# Tuning a nanobody against a bacterial TfoX/Sxy family protein

The surface this nanobody covers is a patch of strands and loops on a bacterial TfoX/Sxy family protein, where phenylalanines and methionines lie beside positively charged lysines and arginines. All structures and binding effects here are predicted by computation rather than measured in a laboratory.

Target sequence: MAYSEELASRIRAALAHREAVTEKRMFGGLTFLVGGRMSCGVLRDDLVLRVSGQDYEEALAHPHARPMDFTGEPMKGFLYIGLEGYQRQEDLQRWLAQALAYVDAAPPKRTSRRPARKSPGGIAPRPT

Starting nanobody: QVQLQESGGGLVQAGDSLRLSCTTSGSTFSIKAVGWFRQAPGEEREFGASIFNGGSTLYADSVKGRFTISRDNAKNTVYLQMNSLKAEDTAVYYCAATLDPALIFDDDWDYWGQGTQVTVSS

Folding the sequences together gives this model.
């Protein structure tokens, strides 16, 4: 489990006034979800970003940007930014603004109906 | 449309192993990933593991090293081998599938099974 705590702290500060922010540890890194949608994260020293499809190609053209392709092919909208690309606070803020623009513009998620109690007797543990 | 059916849940003792199965049916050629989520009483549903069409796998830190996800394409079945089970693994386990790998990091996927109970007694 290895991710930059310094970068994580900088992201937390940048998101401090947002509602519905959650953190999840995945793949040895840290993922930030806003309203249940992945927005950004940290893997080792890399900043992980989700941006709109419209912004993706321009974002990839920036220095130190690389596609996320662990599935065997590039995942449109997802990219890594190396340390040099976010070391300055101005650069980090610019990246995070693109990630937040994605989640703010994304269509509402389909209603995630929690599995309802369906057992006769009402004993089954049910998620909330 | 995609249907998912879980099986293999049950009551086991701490330290035991258990294998869950998830059989997919319907328009399965469009599935890009199949995964397992779990939900303990009073908790939010959490990601456990997933397998992509290309064979890549993904694990939550809480189960990495103890759980193994695998696939038998001839049977349209994804397995979750759970070893070294602990009381904290007690939960309803849900199989889920997505047609869009971009959803893998989100809390909600396209299709869900009804769940199978796993109870680990100490």
């Amino acid at each position: 489990m290895a991710y930059s705590e310094e970068l994580a702290s900088r992201i937390r500060a940048a998101l401090a006034h947002r509602e519905a922010v959650t953190e999840k540890r995945m793949f040895g890194g840290l993922t930030f979800l806003v309203g249940g949608r992945m927005s950004c994260g940290v893997l080792r020293d890399d900043l992980v970003l989700r941006v709109s499809g419209q912004d993706y190609e321009e974002a990839l053209a920036h220095p130190h940007a690389r596609p996320m392709d662990f599935t065997g092919e590039p995942m449109k909208g997802f990219l890594y930014i190396g340390l040099e690309g976010y070391q300055r606070q101005e650069d980090l803020q610019r990246w995070l603004a693109q990630a937040l623009a994605y989640v703010d513009a994304a269509p509402p998620k389909r209603t995630s109906r929690r599995p309802a109690r369906k057992s006769p007797g009402g004993i089954a543990p049910r998620p909330t | 449309q995609v249907q998912l059916q879980e099986s293999g849940g049950g009551l086991v003792q701490a330290g035991d192993s258990l294998r869950l199965s998830c059989t997919t049916s319907g328009s399965t050629f469009s599935i890009k990933a199949v995964g397992w989520f779990r939900q303990a009483p009073g908790e939010e549903r959490e990601f456990g593991a997933s397998i992509f069409n290309g064979g890549s796998t993904l694990y939550a830190d809480s189960v990495k090293g103890r759980f193994t996800i695998s696939r038998d394409n001839a049977k349209n079945t994804v397995y979750l081998q759970m070893n070294s089970l602990k009381a904290e693994d007690t939960a309803v386990y849900y199989c889920a599938a997505t047609l869009d790998p971009a959803l893998i990091f989100d809390d909600d996927w396209d299709y869900w099974g009804q769940g199978t109970q796993v109870t680990v007694s100490s």

Residues are numbered sequentially along each chain, without an antibody numbering scheme. Initially, the binder's CDR2 loop meets target F27, F70 and T71, while its CDR3 loop reaches both oily and charged residues. Each candidate changes the incumbent, the best design so far, and is compared with it.

## F to I at position 52, I to N at position 104

Q: How do these changes affect the bound state?

A: It is predicted to be destabilised. In the incumbent, F52 in CDR2 rests against target F70 and T71, and I104 in CDR3 against target M75. The candidate has no reliable pose, so neither change can be singled out.

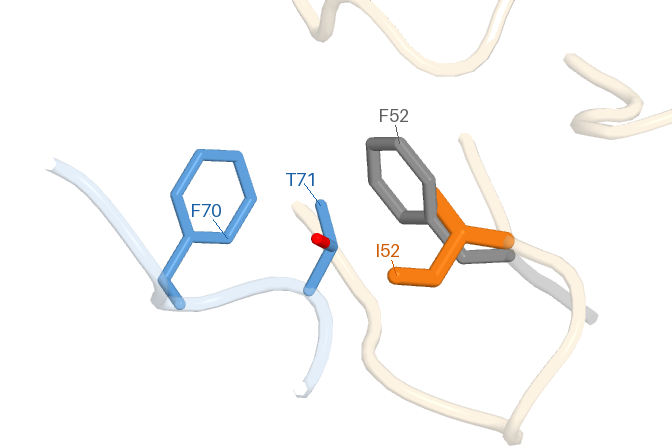
F to I at position 52, overlaid on the earlier pose near target F70 and T71, with the old side chain gray, the new one orange and target residues blue. Here and below, any dashes link polar atoms that lie close in one sampled model; the description keeps to bonds found in a majority of the models.

## A to G at position 102, D to V at position 107

Q: What is the predicted effect of this pair on binding?

A: Negligible. Binder A102 gives up a backbone hydrogen bond to target R50 and its packing against F78, while V107 cannot keep the salt bridge to target K24. These contacts seem dispensable here. The incumbent stays.

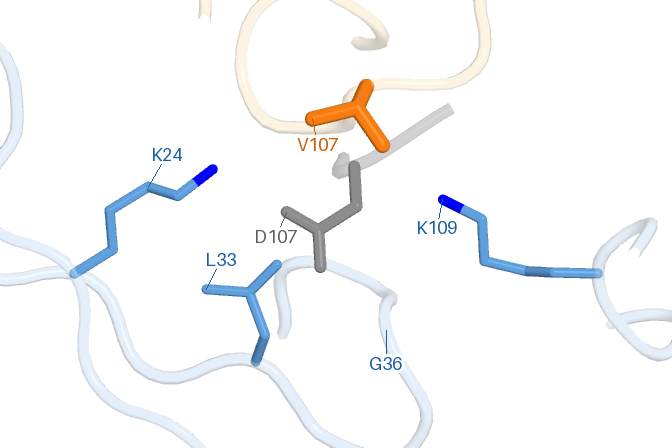
D to V at position 107, with target K24, L33, G36 and K109.

## L to D at position 58

Q: Is this change worth keeping for binding?

A: Not especially; predicted binding barely moves. Like the leucine, D58 in CDR2 lies against target F27. The pose shifts, bringing binder F52 and I104 onto F27 but breaking the bond from binder A102 to target R50. Gains and losses may cancel.

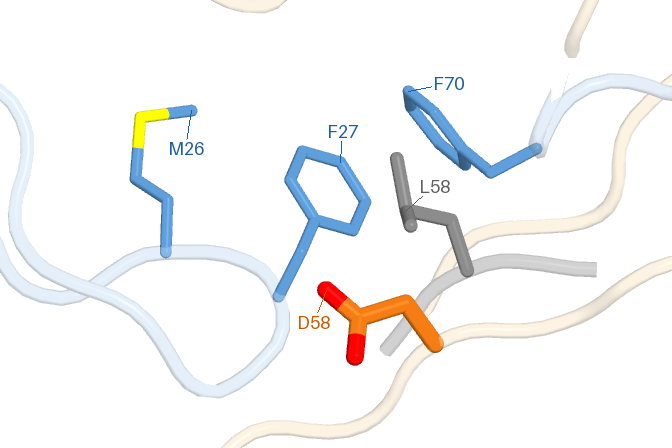
L to D at position 58, with target M26, F27 and F70.

## F to K at position 105

Q: What does this change do to the bound state?

A: The model destabilises it. Binder F105 nestles among target M26, F27, M38, M68, F70 and F78, whereas the lysine candidate finds no dependable pose. A charged side chain is probably a poor fit for this oily pocket.

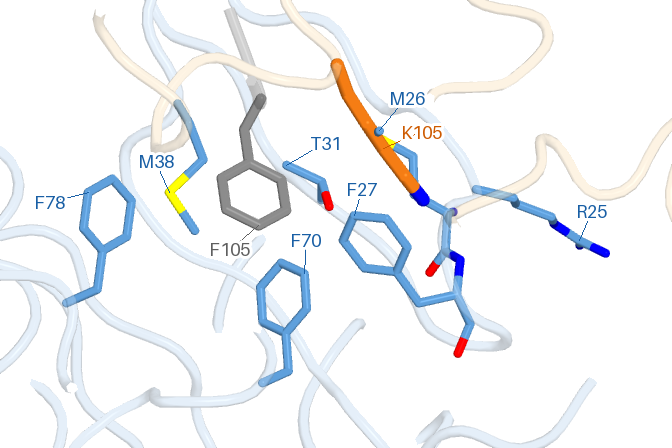
F to K at position 105, overlaid on the earlier pose near target M26, F27, M38, F70 and F78.

## Y to Q at position 59, D to S at position 106

Q: What verdict sums up the expected binding consequence?

A: Neutral. Binder Y59 only grazes target F27, and Q59 makes no lasting contact. Binder D106 lies against target R37, hydrogen-bonds to the M38 backbone and forms a salt bridge with R50; serine merely brushes M26 and L33. Binder I104 gains contact with target F27, but the contacts do not fully explain this tolerance. The incumbent stays.

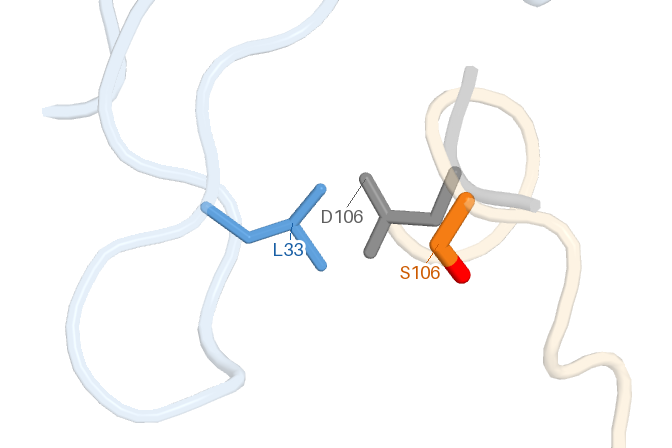
D to S at position 106 near target L33, with the old binder overlaid on the new pose.

## G to N at position 54, I to V at position 104

Q: Would this pair be worth adopting?

A: Yes, predicted binding improves, and this becomes the incumbent. Binder G54 has no steady partner, but N54 leans on target T71 and hydrogen-bonds to its backbone. The shorter V104 eases away from target M75, and binder D107 settles against target G36. The new bond is a plausible cause, though neither change is tested alone.

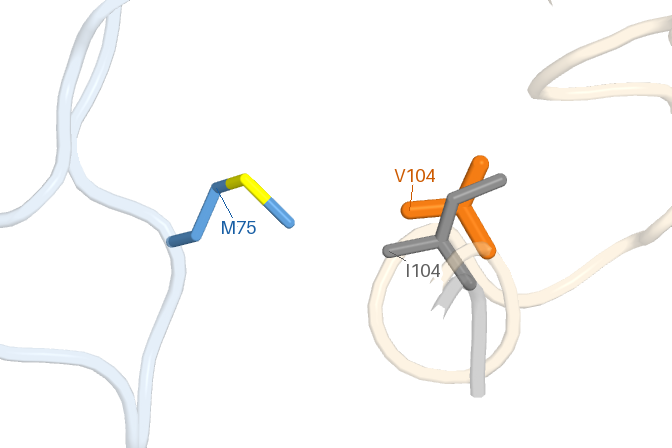
I to V at position 104, with target M75.

## F to L at position 105, D to F at position 108

Q: How does the bound state respond to these changes?

A: It is modelled as less stable. Binder L105 keeps target F27, M38 and F78 but loses M68, F70 and M75. Binder F108 gains packing against target K109 and T111, while hydrogen bonds to target R50 and G36 disappear elsewhere. An underfilled pocket may contribute.

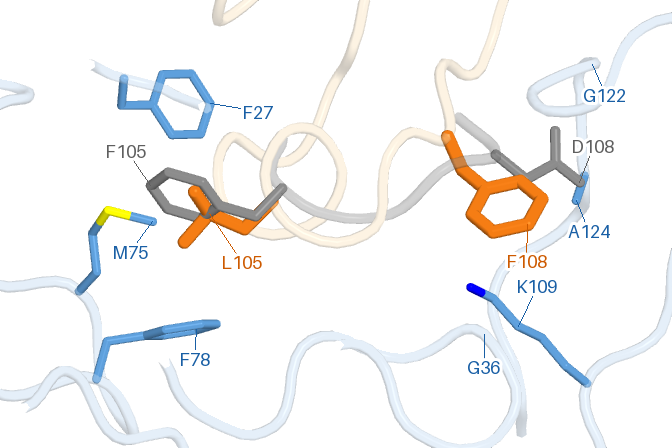
F to L at position 105 and D to F at position 108, with target F27, M75, F78 and K109.

## F to V at position 105, D to Y at position 107

Q: What is the predicted result for binding?

A: Decline. Binder V105 falls short of target M68 and M75, and Y107 trades a backbone bond with target G36 for packing against K24 and M26. The changes are confounded, but the result again suggests that the pocket prefers a large ring.

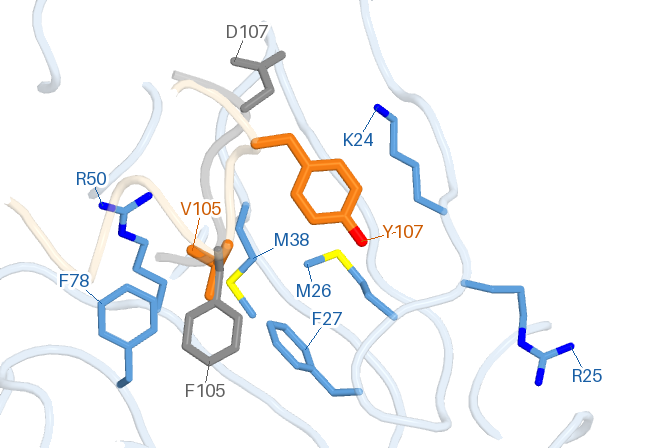
F to V at position 105 and D to Y at position 107, with target K24, M26, F27, M38 and F78.

## F to N at position 52

Q: Does this change earn a place in the design?

A: Not especially; computed binding is about the same. Binder F52 covers target F70 and T71, while asparagine only skims T71. The ring appears optional in this incumbent, which stays.

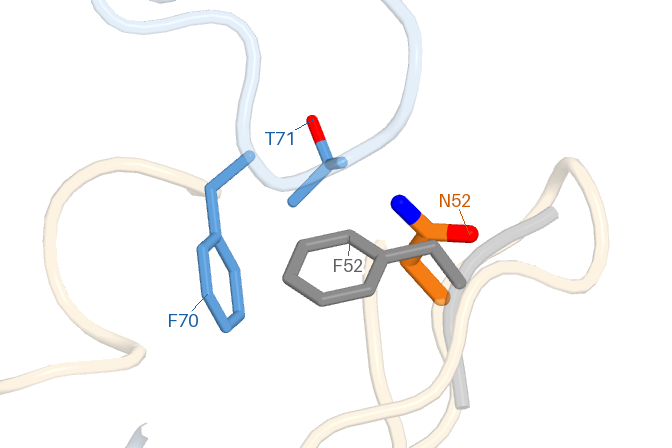
F to N at position 52, with target F70 and T71.

## F to D at position 52, D to Y at position 106

Q: What is the impact of this pair on the bound state?

A: It is predicted to be strongly destabilised, with no trustworthy pose. A charge replaces the binder's ring beside target F70 and T71, and a bulky ring replaces its aspartate beside target R37, M38 and R50. Either could be responsible.

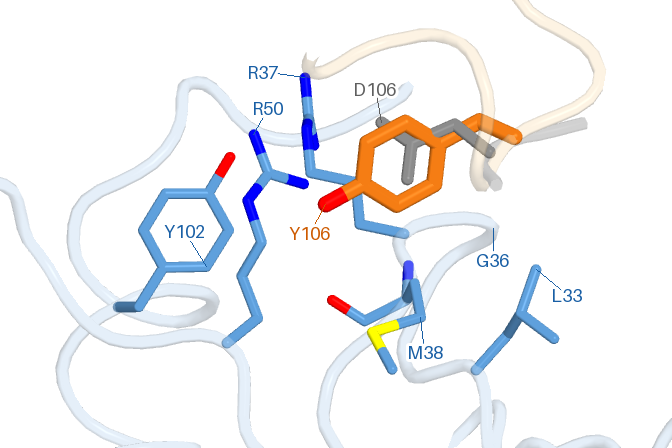
D to Y at position 106, overlaid on the earlier pose near target R37, M38 and R50.

## D to F at position 106

Q: What verdict describes the modelled effect on binding?

A: Collapse. This candidate is far worse and has no convincing pose. It forfeits the bonds to target M38 and R50, but so does the tolerated serine candidate. Bulk is therefore the likelier problem, which also fits the tyrosine result.

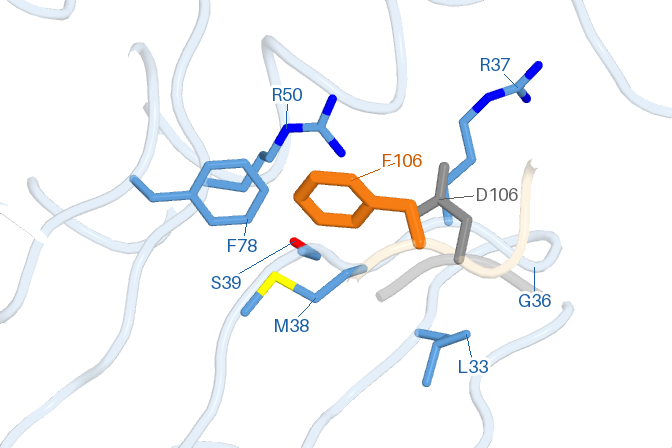
D to F at position 106, overlaid on the earlier pose near target L33, R37, M38 and R50.

## L to D at position 58, with N54 and V104 present

Q: Is this change worth keeping in the current incumbent?

A: Yes, binding is expected to improve, and the change is carried forward. Binder L58 touches target F27 and F70; D58 stays against F27 and now hydrogen-bonds to its backbone. As the pose shifts, binder N54 adds a bond to the target F70 backbone and binder P101 reaches target M75, although bonds to target R50 and G36 are lost. The same change was neutral earlier, so its value seems to depend on the surrounding residues.

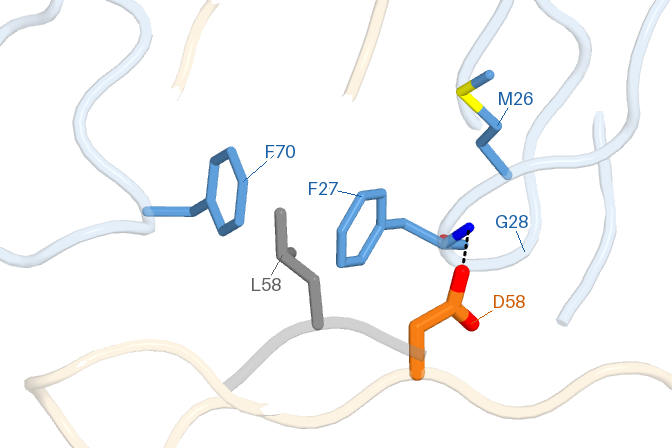
L to D at position 58, with target M26, F27, G28 and F70.

## S to Y at position 56, V to D at position 104

Q: How would you characterise the effect on the bound state?

A: It is greatly destabilised in the prediction. Binder Y56 swaps a hydrogen bond to the target F70 backbone for packing against F27 and F70. Binder D104, like the valine, hardly reaches target M26 and F27. Crowding or a charge near oily residues could be costly, but the contacts do not settle it.

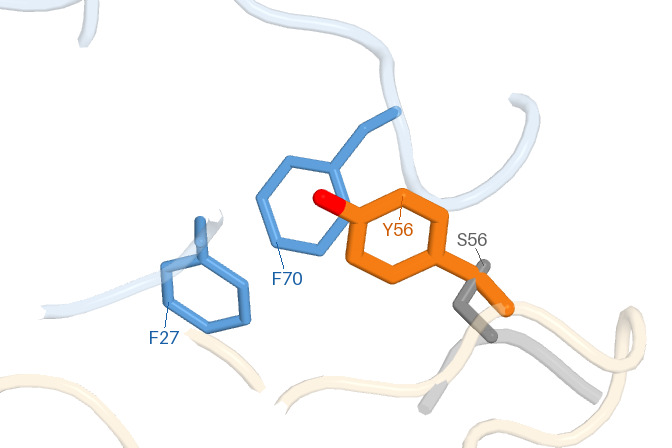
S to Y at position 56, with target F27 and F70.

## N to W at position 54

Q: Where does predicted binding go?

A: Down. Binder N54 hydrogen-bonds to the backbone of target F70 and T71. Tryptophan lies against both but keeps only the F70 bond, and binder F105 loses touch with target M75. This loop seems to reward precise bonding over added surface.

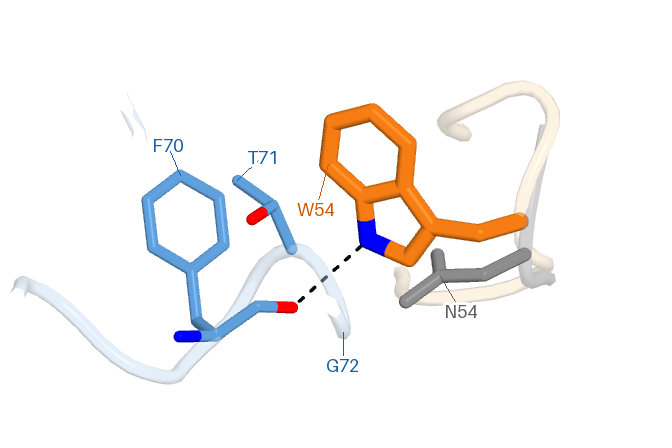
N to W at position 54, with target F70, T71 and G72.

## N to D at position 54, S to D at position 56

Q: Should these changes be kept for binding?

A: No, predicted binding falls sharply. Binder D54 still touches target T71, but both changed positions lose their hydrogen bonds to the target backbone. Aspartate's side chain cannot donate such bonds, and acids clustered with binder D58 may also repel one another.

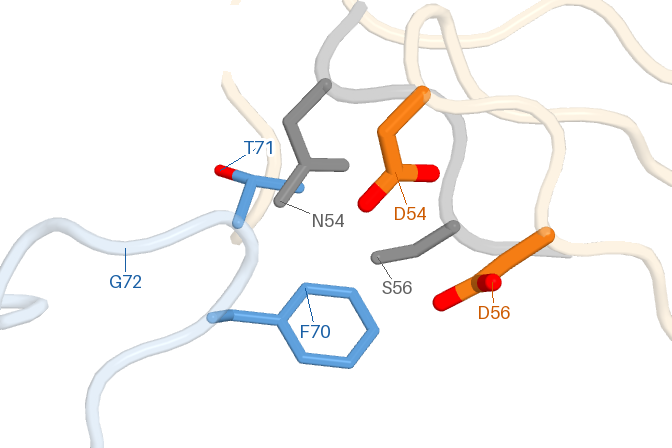
N to D at position 54 and S to D at position 56, with target F70, T71 and G72.

## P to L at position 101

Q: What happens to the bound state with this change?

A: It is predicted to be stabilised, giving a new incumbent. Binder P101 in CDR3 touches target M75, and leucine extends that contact to T71. Its longer nonpolar side chain probably covers this loop better.

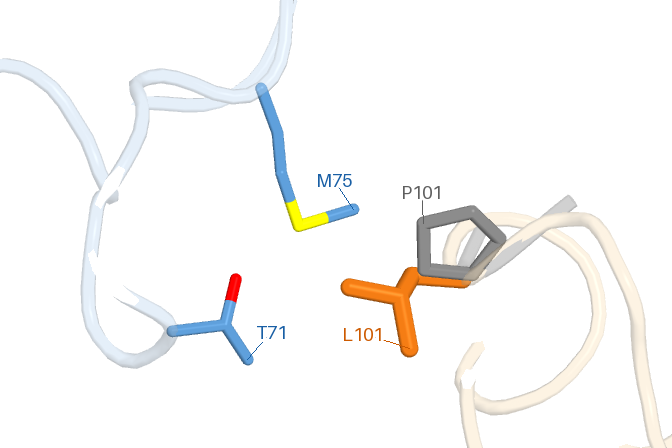
P to L at position 101, with target T71 and M75.

## F to L at position 52, S to I at position 56

Q: What verdict captures the computed binding consequence?

A: Improvement. Both changes are carried forward. Binder L52 keeps target F27 but releases F70 and T71. Binder S56 has no stable contact in the incumbent, whereas I56 fits against target F27 and F70. The pair may share out the oily surface better, though neither can be credited alone.

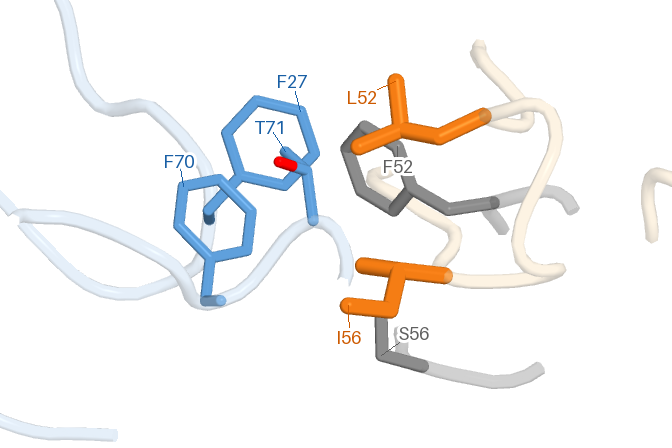
F to L at position 52 and S to I at position 56, with target F27, F70 and T71.

## L to A at position 52

Q: Would binding benefit from adopting this change?

A: No, it is predicted to be far weaker. Alanine loses target F27, and the pose shifts, costing binder N54 its bond to target F70 and binder L101 its contact with target M75. Asparagine was tolerated here in an earlier incumbent, so the position may need some size rather than strictly an oily side chain.

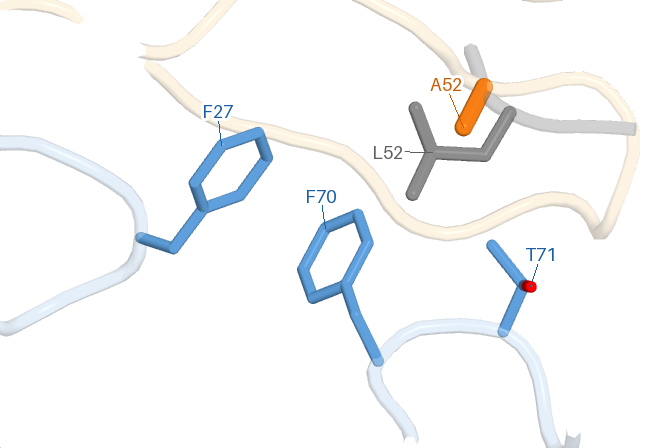
L to A at position 52, with target F27, F70 and T71.

## What this target wants from a binder

The best design carries L52, N54, I56, D58, L101 and V104. It is predicted to bind far better than the start, with a confidently modelled interface.

Final nanobody: QVQLQESGGGLVQAGDSLRLSCTTSGSTFSIKAVGWFRQAPGEEREFGASILNNGITDYADSVKGRFTISRDNAKNTVYLQMNSLKAEDTAVYYCAATLDLALVFDDDWDYWGQGTQVTVSS

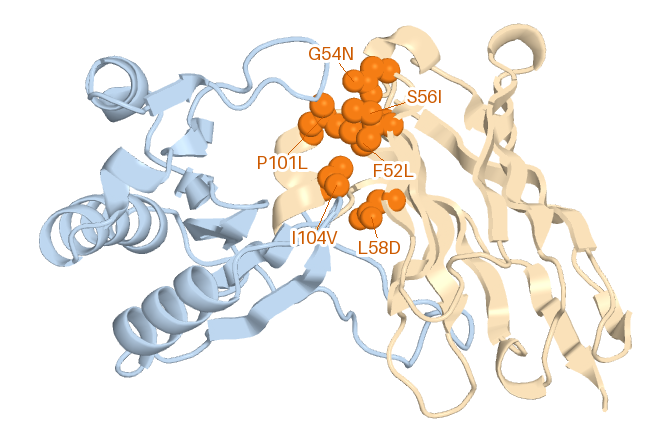
The whole final complex, with the target pale blue, the binder pale orange and side chains that differ from the start as orange spheres.

In CDR3, the predictions favor phenylalanine at binder position 105, filling the pocket of target F27, M38, M68, F70, M75 and F78, with leucine at 101 covering target T71 and M75. Binder D106, D107 and D108 pair with target R50, K24 and K109, although the salt bridges at 106 and 107 appear replaceable.

In CDR2, they favor alternating chemistry. Medium-sized nonpolar side chains at binder positions 52 and 56 cover target F27 and F70, while N54 and D58 hydrogen-bond to the target backbone at F70, T71 and F27.

The predictions disfavor lysine at binder position 105, a bulky ring at 106, tryptophan at 54 and alanine at 52. Smaller side chains at 105, acids at 54 and 56, and tyrosine at 56 with aspartate at 104 also fare poorly, though that evidence comes only from paired changes.